Researcher: A tryptophan sits amid the acidic residues at the tail of our target, a DUF4327 family protein from Chroococcales. The binder is an antibody Fv.

Target: MTKQVAHPMAKFQRKAASLVESKVIKSSDNIWKLALLYGDEWAYWKQELLDFGFSMNDQVGDIIVVEEWDED

Starting design: VH: QVQLVQSGAEVKKPGASVKVSCKASGYDIGELILHWVRQAPGQRLEWMGDIHGYEGKTGYNQKFKGRVTITRDTSASTAYMELSSLRSEDTAVYYCARVKIHLMTSWGQGTLVTVSS VL: DIVMTQSPLSLPVTPGEPASISCRSRQSLVDSDGNNLLAWYLQKPGQSPQLLIYKASNRYSGVPDRFSGSGSGTDFTLKISRVEAEDVGVYYCFQYLETPRTFGGGTKLEIK

The two are predicted to dock like this:
């Protein structure tokens, strides 16, 4: 593996997938609904999502299907 | 899901400026990353620059820096690309495109700009 | 700027037969994670470009299985296993490793 440490968004992505699997949230829900589940930490994750080009009106499922999170 | 609607075709004389708009329907442009790409007749696609809607930060292709200005108006949910000191070789279709994970995944319909004497 | 070169310039194909398009970059497109940051776009007549392939070999959502990408480093190939009439247009390779982003010169796929 050429990368020693997974991007922090990989952990965020796995948690989002887990929330969908446990039916706490739907993959068709807008991303902003995740704010209800993160509290004070949401500002950090929202900024990361915006930096990758996601919008709060995208679906949670759009996060789950990302194969790799590259800073480039 | 995002729809990008661009302003209509324009005819300009050499030396003039043109400002092409790109409106995002159903999305807050302040949450989008947009790129501008042009295509002269019969030629390849050419990347011009980008804007990060949240902070308004821009990046430009050095070929166009000094003549191109990319801006956005979050209250109108619209981005703009202005190209100044137009030349006949600037005749092209200009596109805006939404970027996710570094890739242009949704494109506007294109705006033909014709520069002629 | 990373120069991108495509071949052939024009590719007439009989419907139902395969097609293969080559793209070469003057510099390696491999990032620090080992990913090839090469994409393929199709521009159908009168339309805006559409994404087909990213990271050299990954099909974008909704792209038919007959499209496949391969290659690494500086040499890349797009293959269409059985060309259909709707595949007509100009195919562009695109590097997104560094700024400015650059496109290949295009390959026009035509039905003969």
């Amino acid at each position: 593996m050429t990368k020693q440490v997974a991007h922090p968004m990989a952990k965020f992505q796995r948690k989002a997938a887990s929330l969908v699997e446990s039916k706490v949230i739907k993959s068709s829900d807008n991303i902003w609904k995740l704010a209800l589940l993160y509290g004070d930490e949401w500002a950090y994750w929202k900024q990361e999502l915006l930096d990758f080009g996601f919008s709060m009106n995208d679906q949670v499922g759009d996060i789950i299907v990302v194969e790799e999170w590259d800073e480039d | 899901q995002v729809q990008l609607v661009q302003s209509g075709a324009e005819v300009k004389k050499p030396g003039a400026s043109v400002k092409v708009s790109c409106k995002a329907s159903g999305y807050d442009i302040g949450e989008l990353i947009l790129h501008w790409v042009r295509q002269a007749p019969g030629q390849r696609l050419e990347w011009m620059g980008d804007i990060h809607g949240y902070e308004g930060k821009t990046g430009y292709n050095q070929k166009f820096k000094g003549r191109v200005t990319i801006t956005r108006d979050t209250s109108a949910s619209t981005a703009y690309m202005e190209l100044s000191s137009l030349r006949s070789e600037d005749t092209a279709v200009y596109y805006c495109a939404r970027v996710k994970i570094h890739l242009m995944t949704s494109w506007g319909q294109g705006t033909l700009v014709t520069v002629s004497s | 700027d990373i120069v991108m070169t495509q071949s052939p310039l024009s590719l007439p194909v009989t419907p139902g037969e395969p097609a293969s398009i080559s793209c070469r970059s003057r510099q390696s497109l491999v990032d620090s994670d080992g990913n090839n940051l090469l994409a393929w776009y199709l521009q159908k007549p009168g339309q805006s470009p559409q994404l087909l392939i990213y990271k050299a070999s990954n099909r974008y959502s909704g792209v038919p299985d007959r499209f496949s990408g391969s290659g690494s480093g500086t040499d890349f190939t797009l293959k269409i296993s059985r060309v259909e009439a709707e595949d007509v247009g100009v195919y562009y390779c695109f590097q997104y490793l560094e700024t400015p982003r650059t496109f290949g010169g295009g390959t026009k796929l035509e039905i003969k």

Modeller: The structures and every effect on binding are computed, not measured. H: and L: mark the antibody's heavy and light chains, each numbered sequentially, and target residues have no prefix.

Researcher: The first trial is L:D33→E + L:G34→D. L:D33 lies near the like-charged D70, while L:G34 has no stable contact. Does this raise, lower or preserve binding?

Modeller: It is predicted to preserve it, so the starting design remains the current lead. L:E33 still puts a negative charge beside D70, and L:D34 finds no partner.

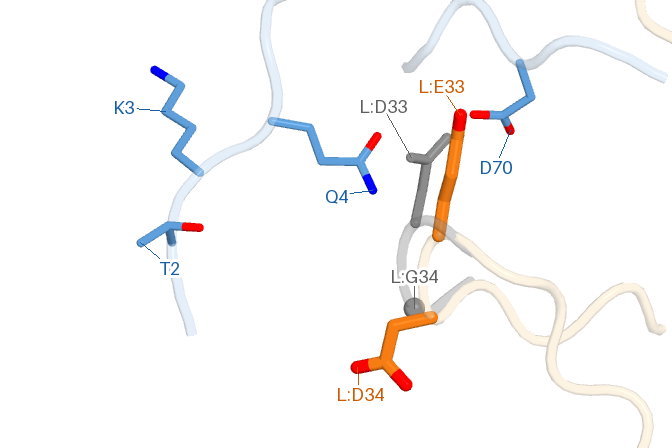
L:D33→E + L:G34→D, with old side chains in gray, new ones in orange, and target residues T2, K3, Q4 and D70 in blue. Throughout, dashed lines are the polar contacts of just the one model drawn; some don't hold up in repeat predictions, and the text doesn't count them.

Researcher: Is H:Y27→R + L:G34→Y a gain in affinity? H:Y27 rests against S55 and N57 and hydrogen-bonds to D58.

Modeller: No, predicted affinity falls sharply, and the complex cannot be placed reliably. Losing the ring's packing may be responsible, but the two mutations aren't separated.

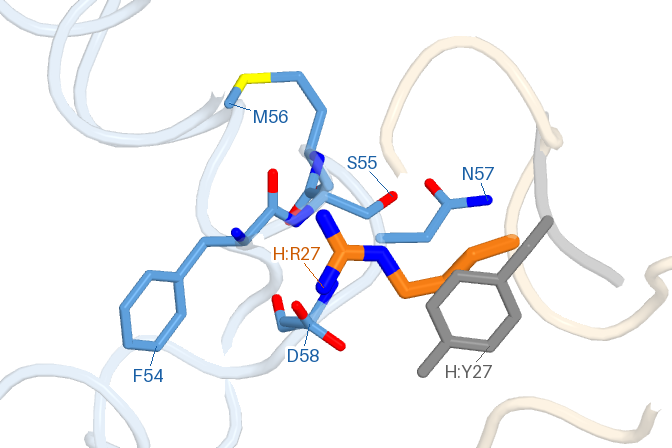
H:Y27→R overlaid on the earlier pose, near S55, N57 and D58.

Researcher: What's the likely effect of H:R98→K + L:Y54→A? The arginine forms a salt bridge with D58 and a hydrogen bond to the G53 backbone. The framework tyrosine grazes E67.

Modeller: Likely a large loss in binding, with no trustworthy pose. Lysine keeps the charge but may be unable to span both partners as arginine's branched tip does. The tyrosine's removal could also contribute.

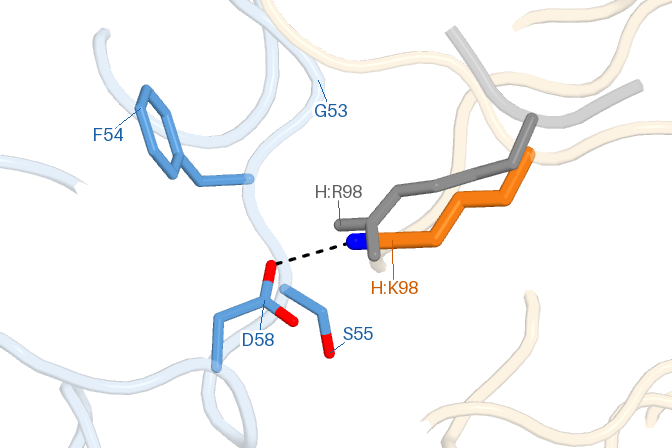
H:R98→K beside G53, F54, S55 and D58.

Researcher: H:E31 lies against L50, S55 and M56, hydrogen-bonding to S55 and the M56 backbone. H:K100 contacts F54 and pairs with D62. Which way does H:E31→F + H:K100→T move binding?

Modeller: Steeply down in the prediction, leaving the pose uncertain. Phenylalanine cannot make those hydrogen bonds and threonine cannot make the salt bridge, so either could explain it.

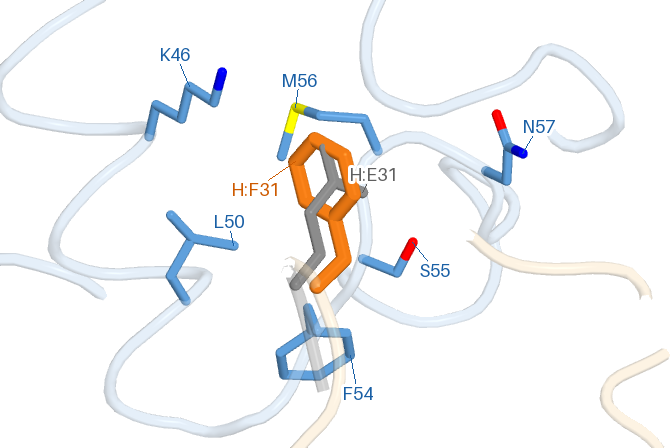
H:E31→F overlaid on the earlier pose, near L50, S55 and M56.

Researcher: Does L:D31→G + L:D33→S improve affinity? Both aspartates sit in CDR-L1, close to D70.

Modeller: Yes, predicted affinity improves, and this becomes the current lead. L:G31 has no lasting contact, and L:S33 only brushes Q4 and D70. The pair probably helps by easing repulsion from the acidic tail.

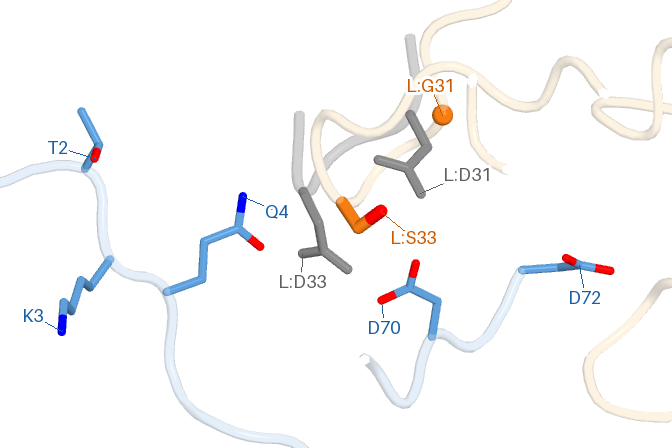
L:D31→G + L:D33→S near Q4, D70 and D72.

Researcher: What should we expect from H:V99→E + L:Y54→Q? The CDR-H3 valine skims F52 and G53, and L:Y54 now hydrogen-bonds to E67.

Modeller: Likely a gain in binding, and both mutations carry forward. H:E99 grazes G53, L:Q54 has no stable contact, and L:N58 also loses its bond to E67. However, H:H102 gains packing against F52 and a hydrogen bond to D70, so the benefit may be indirect.

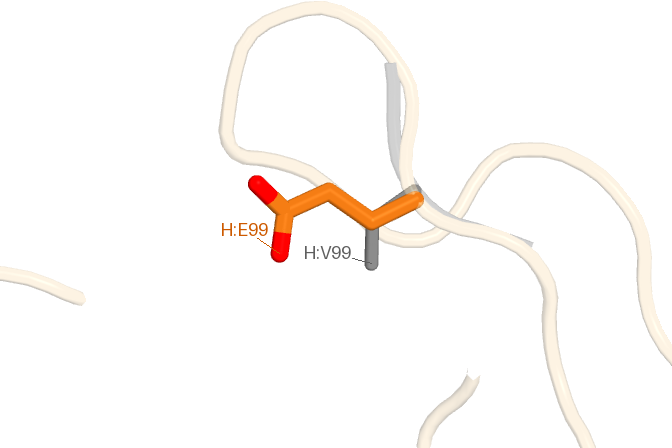
H:V99→E, with no target residue near enough to draw.

Researcher: Does H:I33→N + H:R98→K strengthen, weaken or preserve binding? H:I33, in CDR-H1, sits against G53, whose backbone H:R98 holds along with D58.

Modeller: It is predicted to weaken it greatly, and no dependable pose emerges. Both variants containing H:K98 fare badly, which casts suspicion on the lysine without isolating it.

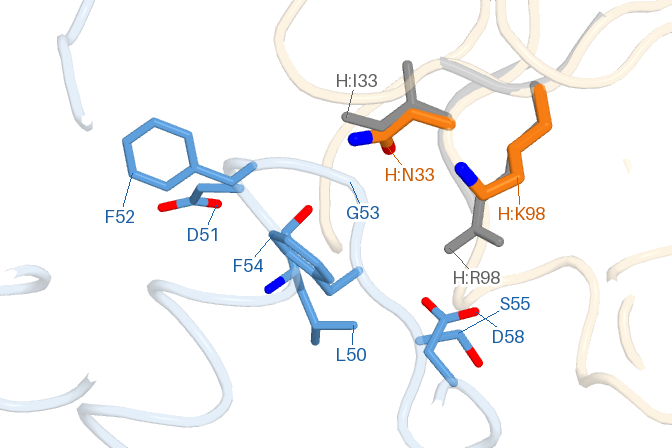
H:I33→N + H:R98→K overlaid on the earlier pose, around G53 and D58.

Researcher: Is H:Y54→E + H:E99→V an affinity gain? This CDR-H2 tyrosine leans on L50 and hydrogen-bonds to D51, while H:E99 just reaches G53.

Modeller: No, computed affinity is about unchanged, and the current lead stays. H:E54 makes no stable contact, H:V99 skims F52 and G53, and H:H102 loses its new bond to D70. The tyrosine's contacts seem dispensable here.

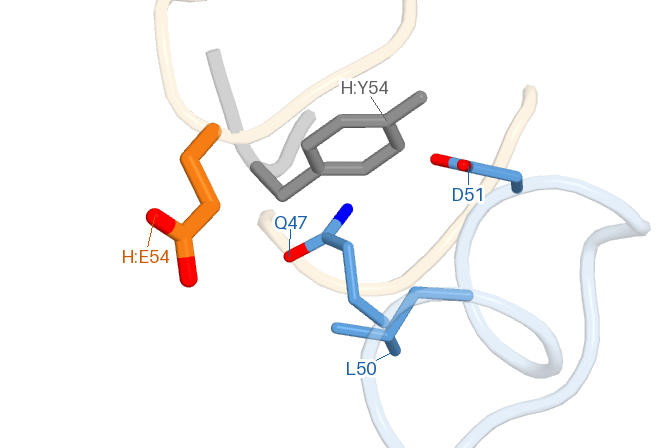
H:Y54→E near Q47, L50 and D51.

Researcher: What's the likely effect of H:Y27→R + H:E99→V? This replaces the ring touching S55, N57 and D58, and the glutamate beside G53.

Modeller: Likely a severe loss, with no reliable pose. Since H:E99→V is tolerated in the previous trial, arginine is the stronger suspect. A positive charge near D58 apparently cannot substitute for tyrosine's fit.

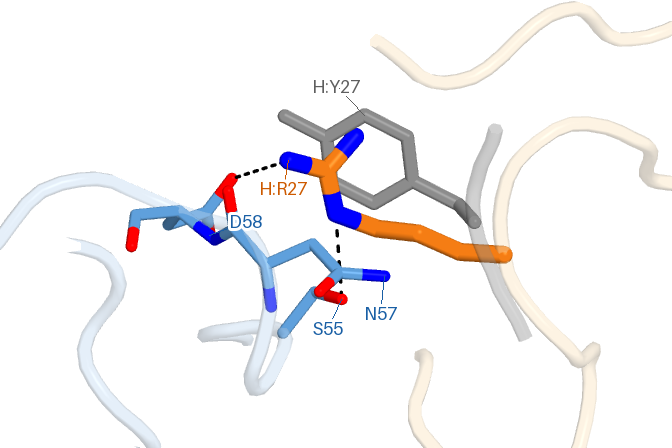
H:Y27→R beside S55, N57 and D58.

Researcher: Does H:I33→E + H:R98→S raise, lower or preserve binding? Both original residues contact G53, and the arginine also pairs with D58.

Modeller: It lowers predicted binding drastically, and the pose is unresolved. Serine gives up the salt bridge while glutamate brings negative charge toward an acidic target. Both plausibly hurt.

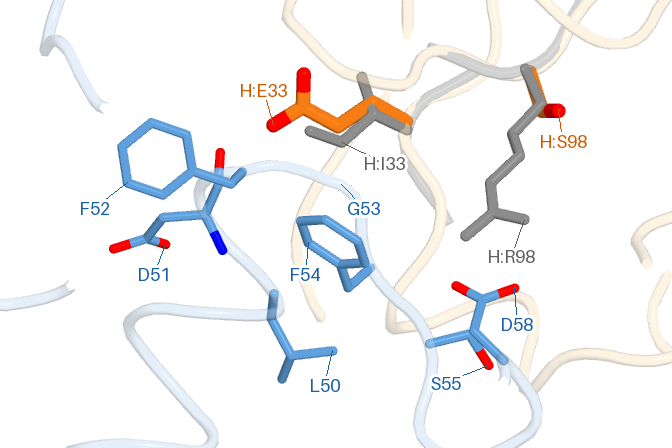
H:I33→E + H:R98→S overlaid on the earlier pose, near D51, G53 and D58.

Researcher: Does affinity improve with H:Y54→E + L:N35→T? The tyrosine contacts L50 and D51, and L:N35, in CDR-L1, hydrogen-bonds to E68 and D70.

Modeller: No, modelled affinity drops substantially. H:E54 bonds to Q47 but approaches the like-charged D51, L:T35 keeps only the D70 bond, and H:H102 loses a bond to D70. The earlier tolerance of H:E54 points toward the threonine, though repulsion may add to the cost this time.

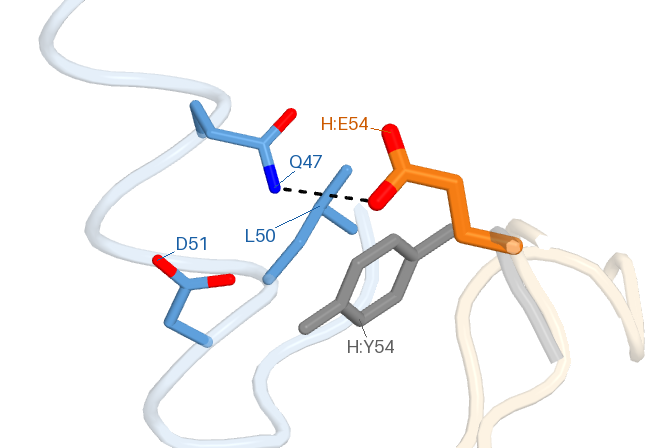
H:Y54→E with Q47, L50 and D51.

Researcher: What would H:E99→V + H:I101→L do? H:E99 grazes G53. H:I101 nestles among F52, F54, V66 and the tail's tryptophan, W69, with a backbone-to-backbone hydrogen bond to F52.

Modeller: Likely no real change, so neither is kept. Leucine retains all of isoleucine's contacts, suggesting that this hydrophobic patch accepts either shape. Elsewhere, L:N58 regains its E67 bond and H:H102 loses one to D70.

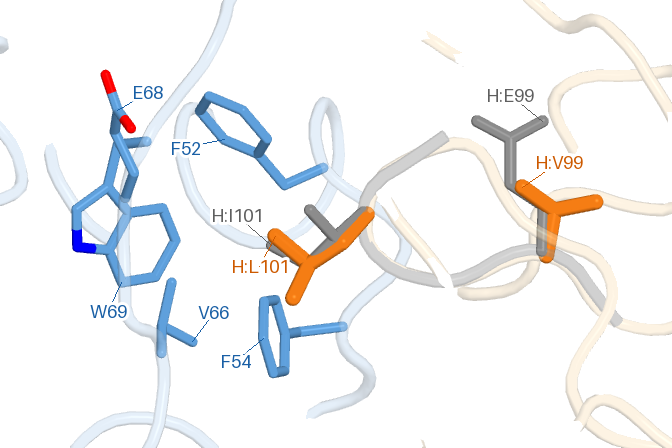
H:E99→V + H:I101→L with F52, F54, V66 and W69.

Researcher: H:H102, in CDR-H3, touches F52 and D72 and hydrogen-bonds to both the backbone and side chain of D70. L:Q54 has no partner. Does binding rise, fall or hold with H:H102→F + L:Q54→Y?

Modeller: It is predicted to fall a long way. H:F102 lies against F52, D70 and E71 without hydrogen bonds, L:Y54 brushes E67, and L:K55 loses its salt bridge to D70. The tail probably prefers histidine's polar ring, although restoring the tyrosine may also cost something.

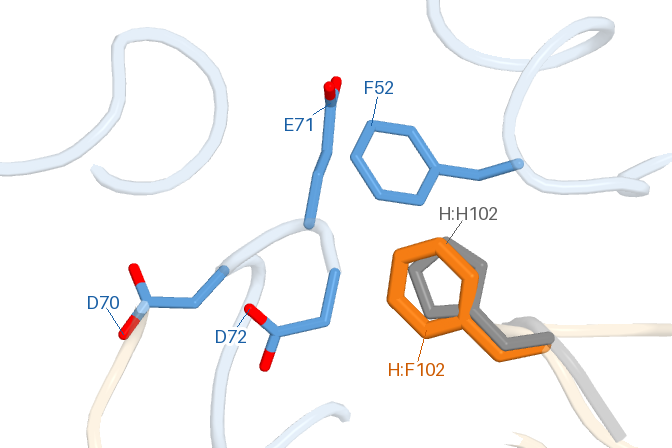
H:H102→F among F52, D70, E71 and D72.

Researcher: Is H:H102→F + L:N35→T a gain in affinity? Both original residues hydrogen-bond to D70, and the asparagine also holds E68.

Modeller: No, expected affinity is much lower. H:F102 contacts F52 and D70 through D72, while L:T35 only skims E68 and D70. Packing seems a poor replacement for hydrogen bonds here, though neither mutation is tested alone.

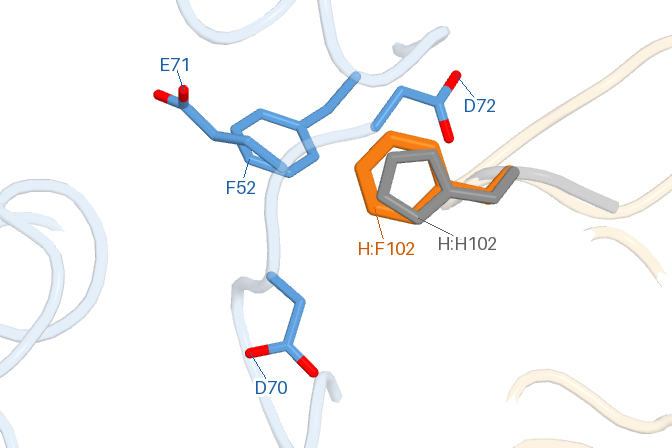
H:H102→F beside F52 and D70 through D72.

Researcher: What's the likely effect of H:Y27→H + L:N58→S? The tyrosine meets S55, N57 and D58, while L:N58, in CDR-L2, has no stable contact in the current lead.

Modeller: Likely a large loss. H:H27 touches all three but hydrogen-bonds to S55 instead of D58. L:S58 bonds to E67, while D70 loses a hydrogen bond from H:H102 and its bridge to L:K55. The cause could lie at either site.

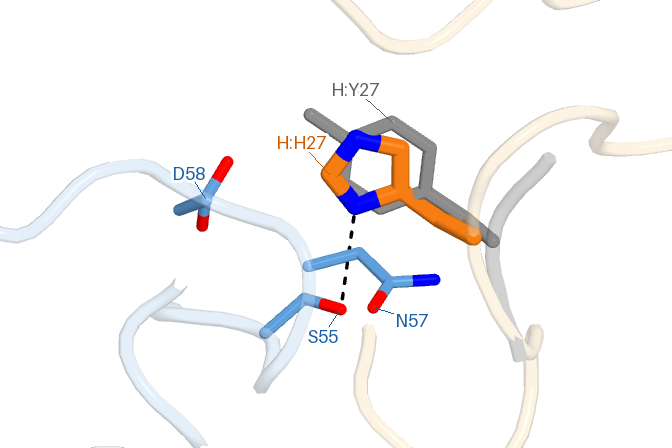
H:Y27→H near S55, N57 and D58.

Researcher: Does H:H52→S + H:I101→L raise, lower or preserve binding? H:H52, in CDR-H2, has no lasting contact, and H:I101 occupies the hydrophobic patch.

Modeller: It raises predicted binding, and both mutations join the current lead. H:S52 has no stable contact either, H:L101 keeps the same partners, and H:H102 loses its bond to the D70 side chain. These contacts don't explain the gain. Leucine makes no clear difference alongside H:E99→V, so the serine or the combination may matter.

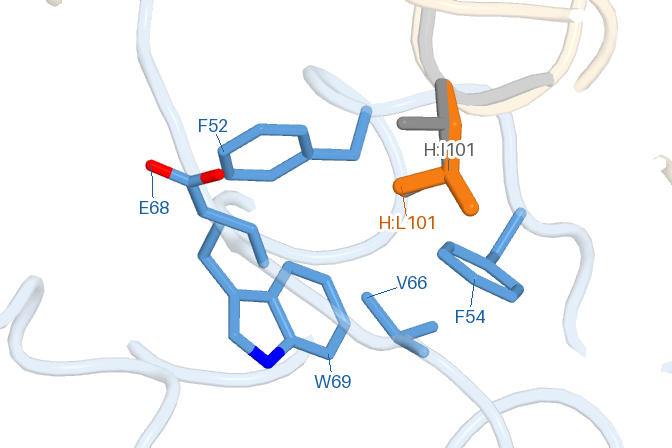
H:I101→L among F52, F54, V66 and W69.

Researcher: Which design is best overall?

Modeller: That one, with predicted binding far better than the start's and a confidently modelled interface. It carries H:H52→S + H:V99→E + H:I101→L + L:D31→G + L:D33→S + L:Y54→Q.

Final design: VH: QVQLVQSGAEVKKPGASVKVSCKASGYDIGELILHWVRQAPGQRLEWMGDISGYEGKTGYNQKFKGRVTITRDTSASTAYMELSSLRSEDTAVYYCAREKLHLMTSWGQGTLVTVSS VL: DIVMTQSPLSLPVTPGEPASISCRSRQSLVGSSGNNLLAWYLQKPGQSPQLLIQKASNRYSGVPDRFSGSGSGTDFTLKISRVEAEDVGVYYCFQYLETPRTFGGGTKLEIK

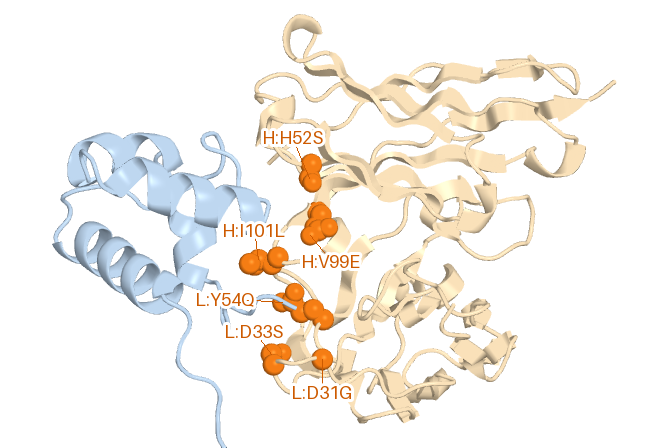
The whole final complex, with the target pale blue, the binder pale orange, and side chains that differ from the start as orange spheres.

Researcher: What does this target want from a binder?

Modeller: The predictions favor leucine or isoleucine at H:101, against F52, F54, V66 and W69. Around that patch, they favor precise polar partners: H:Y27 and H:R98 for D58, H:E31 for S55 and M56, and H:K100 for D62. H:I33 supplies nonpolar packing against G53.

Along the acidic tail, they favor hydrogen-bond donors and positive charge: H:H102, L:N35 and L:K55. Small neutral residues suit L:31 and L:33, and in the final model L:S32 and L:S33 hydrogen-bond to D72.

They disfavor acidic side chains facing D70, replacing H:Y27 or H:R98 even with similar residues, and trading the polar contacts of H:E31 or H:H102 for phenylalanine. Because the mutations come in pairs, each single-position preference remains an inference.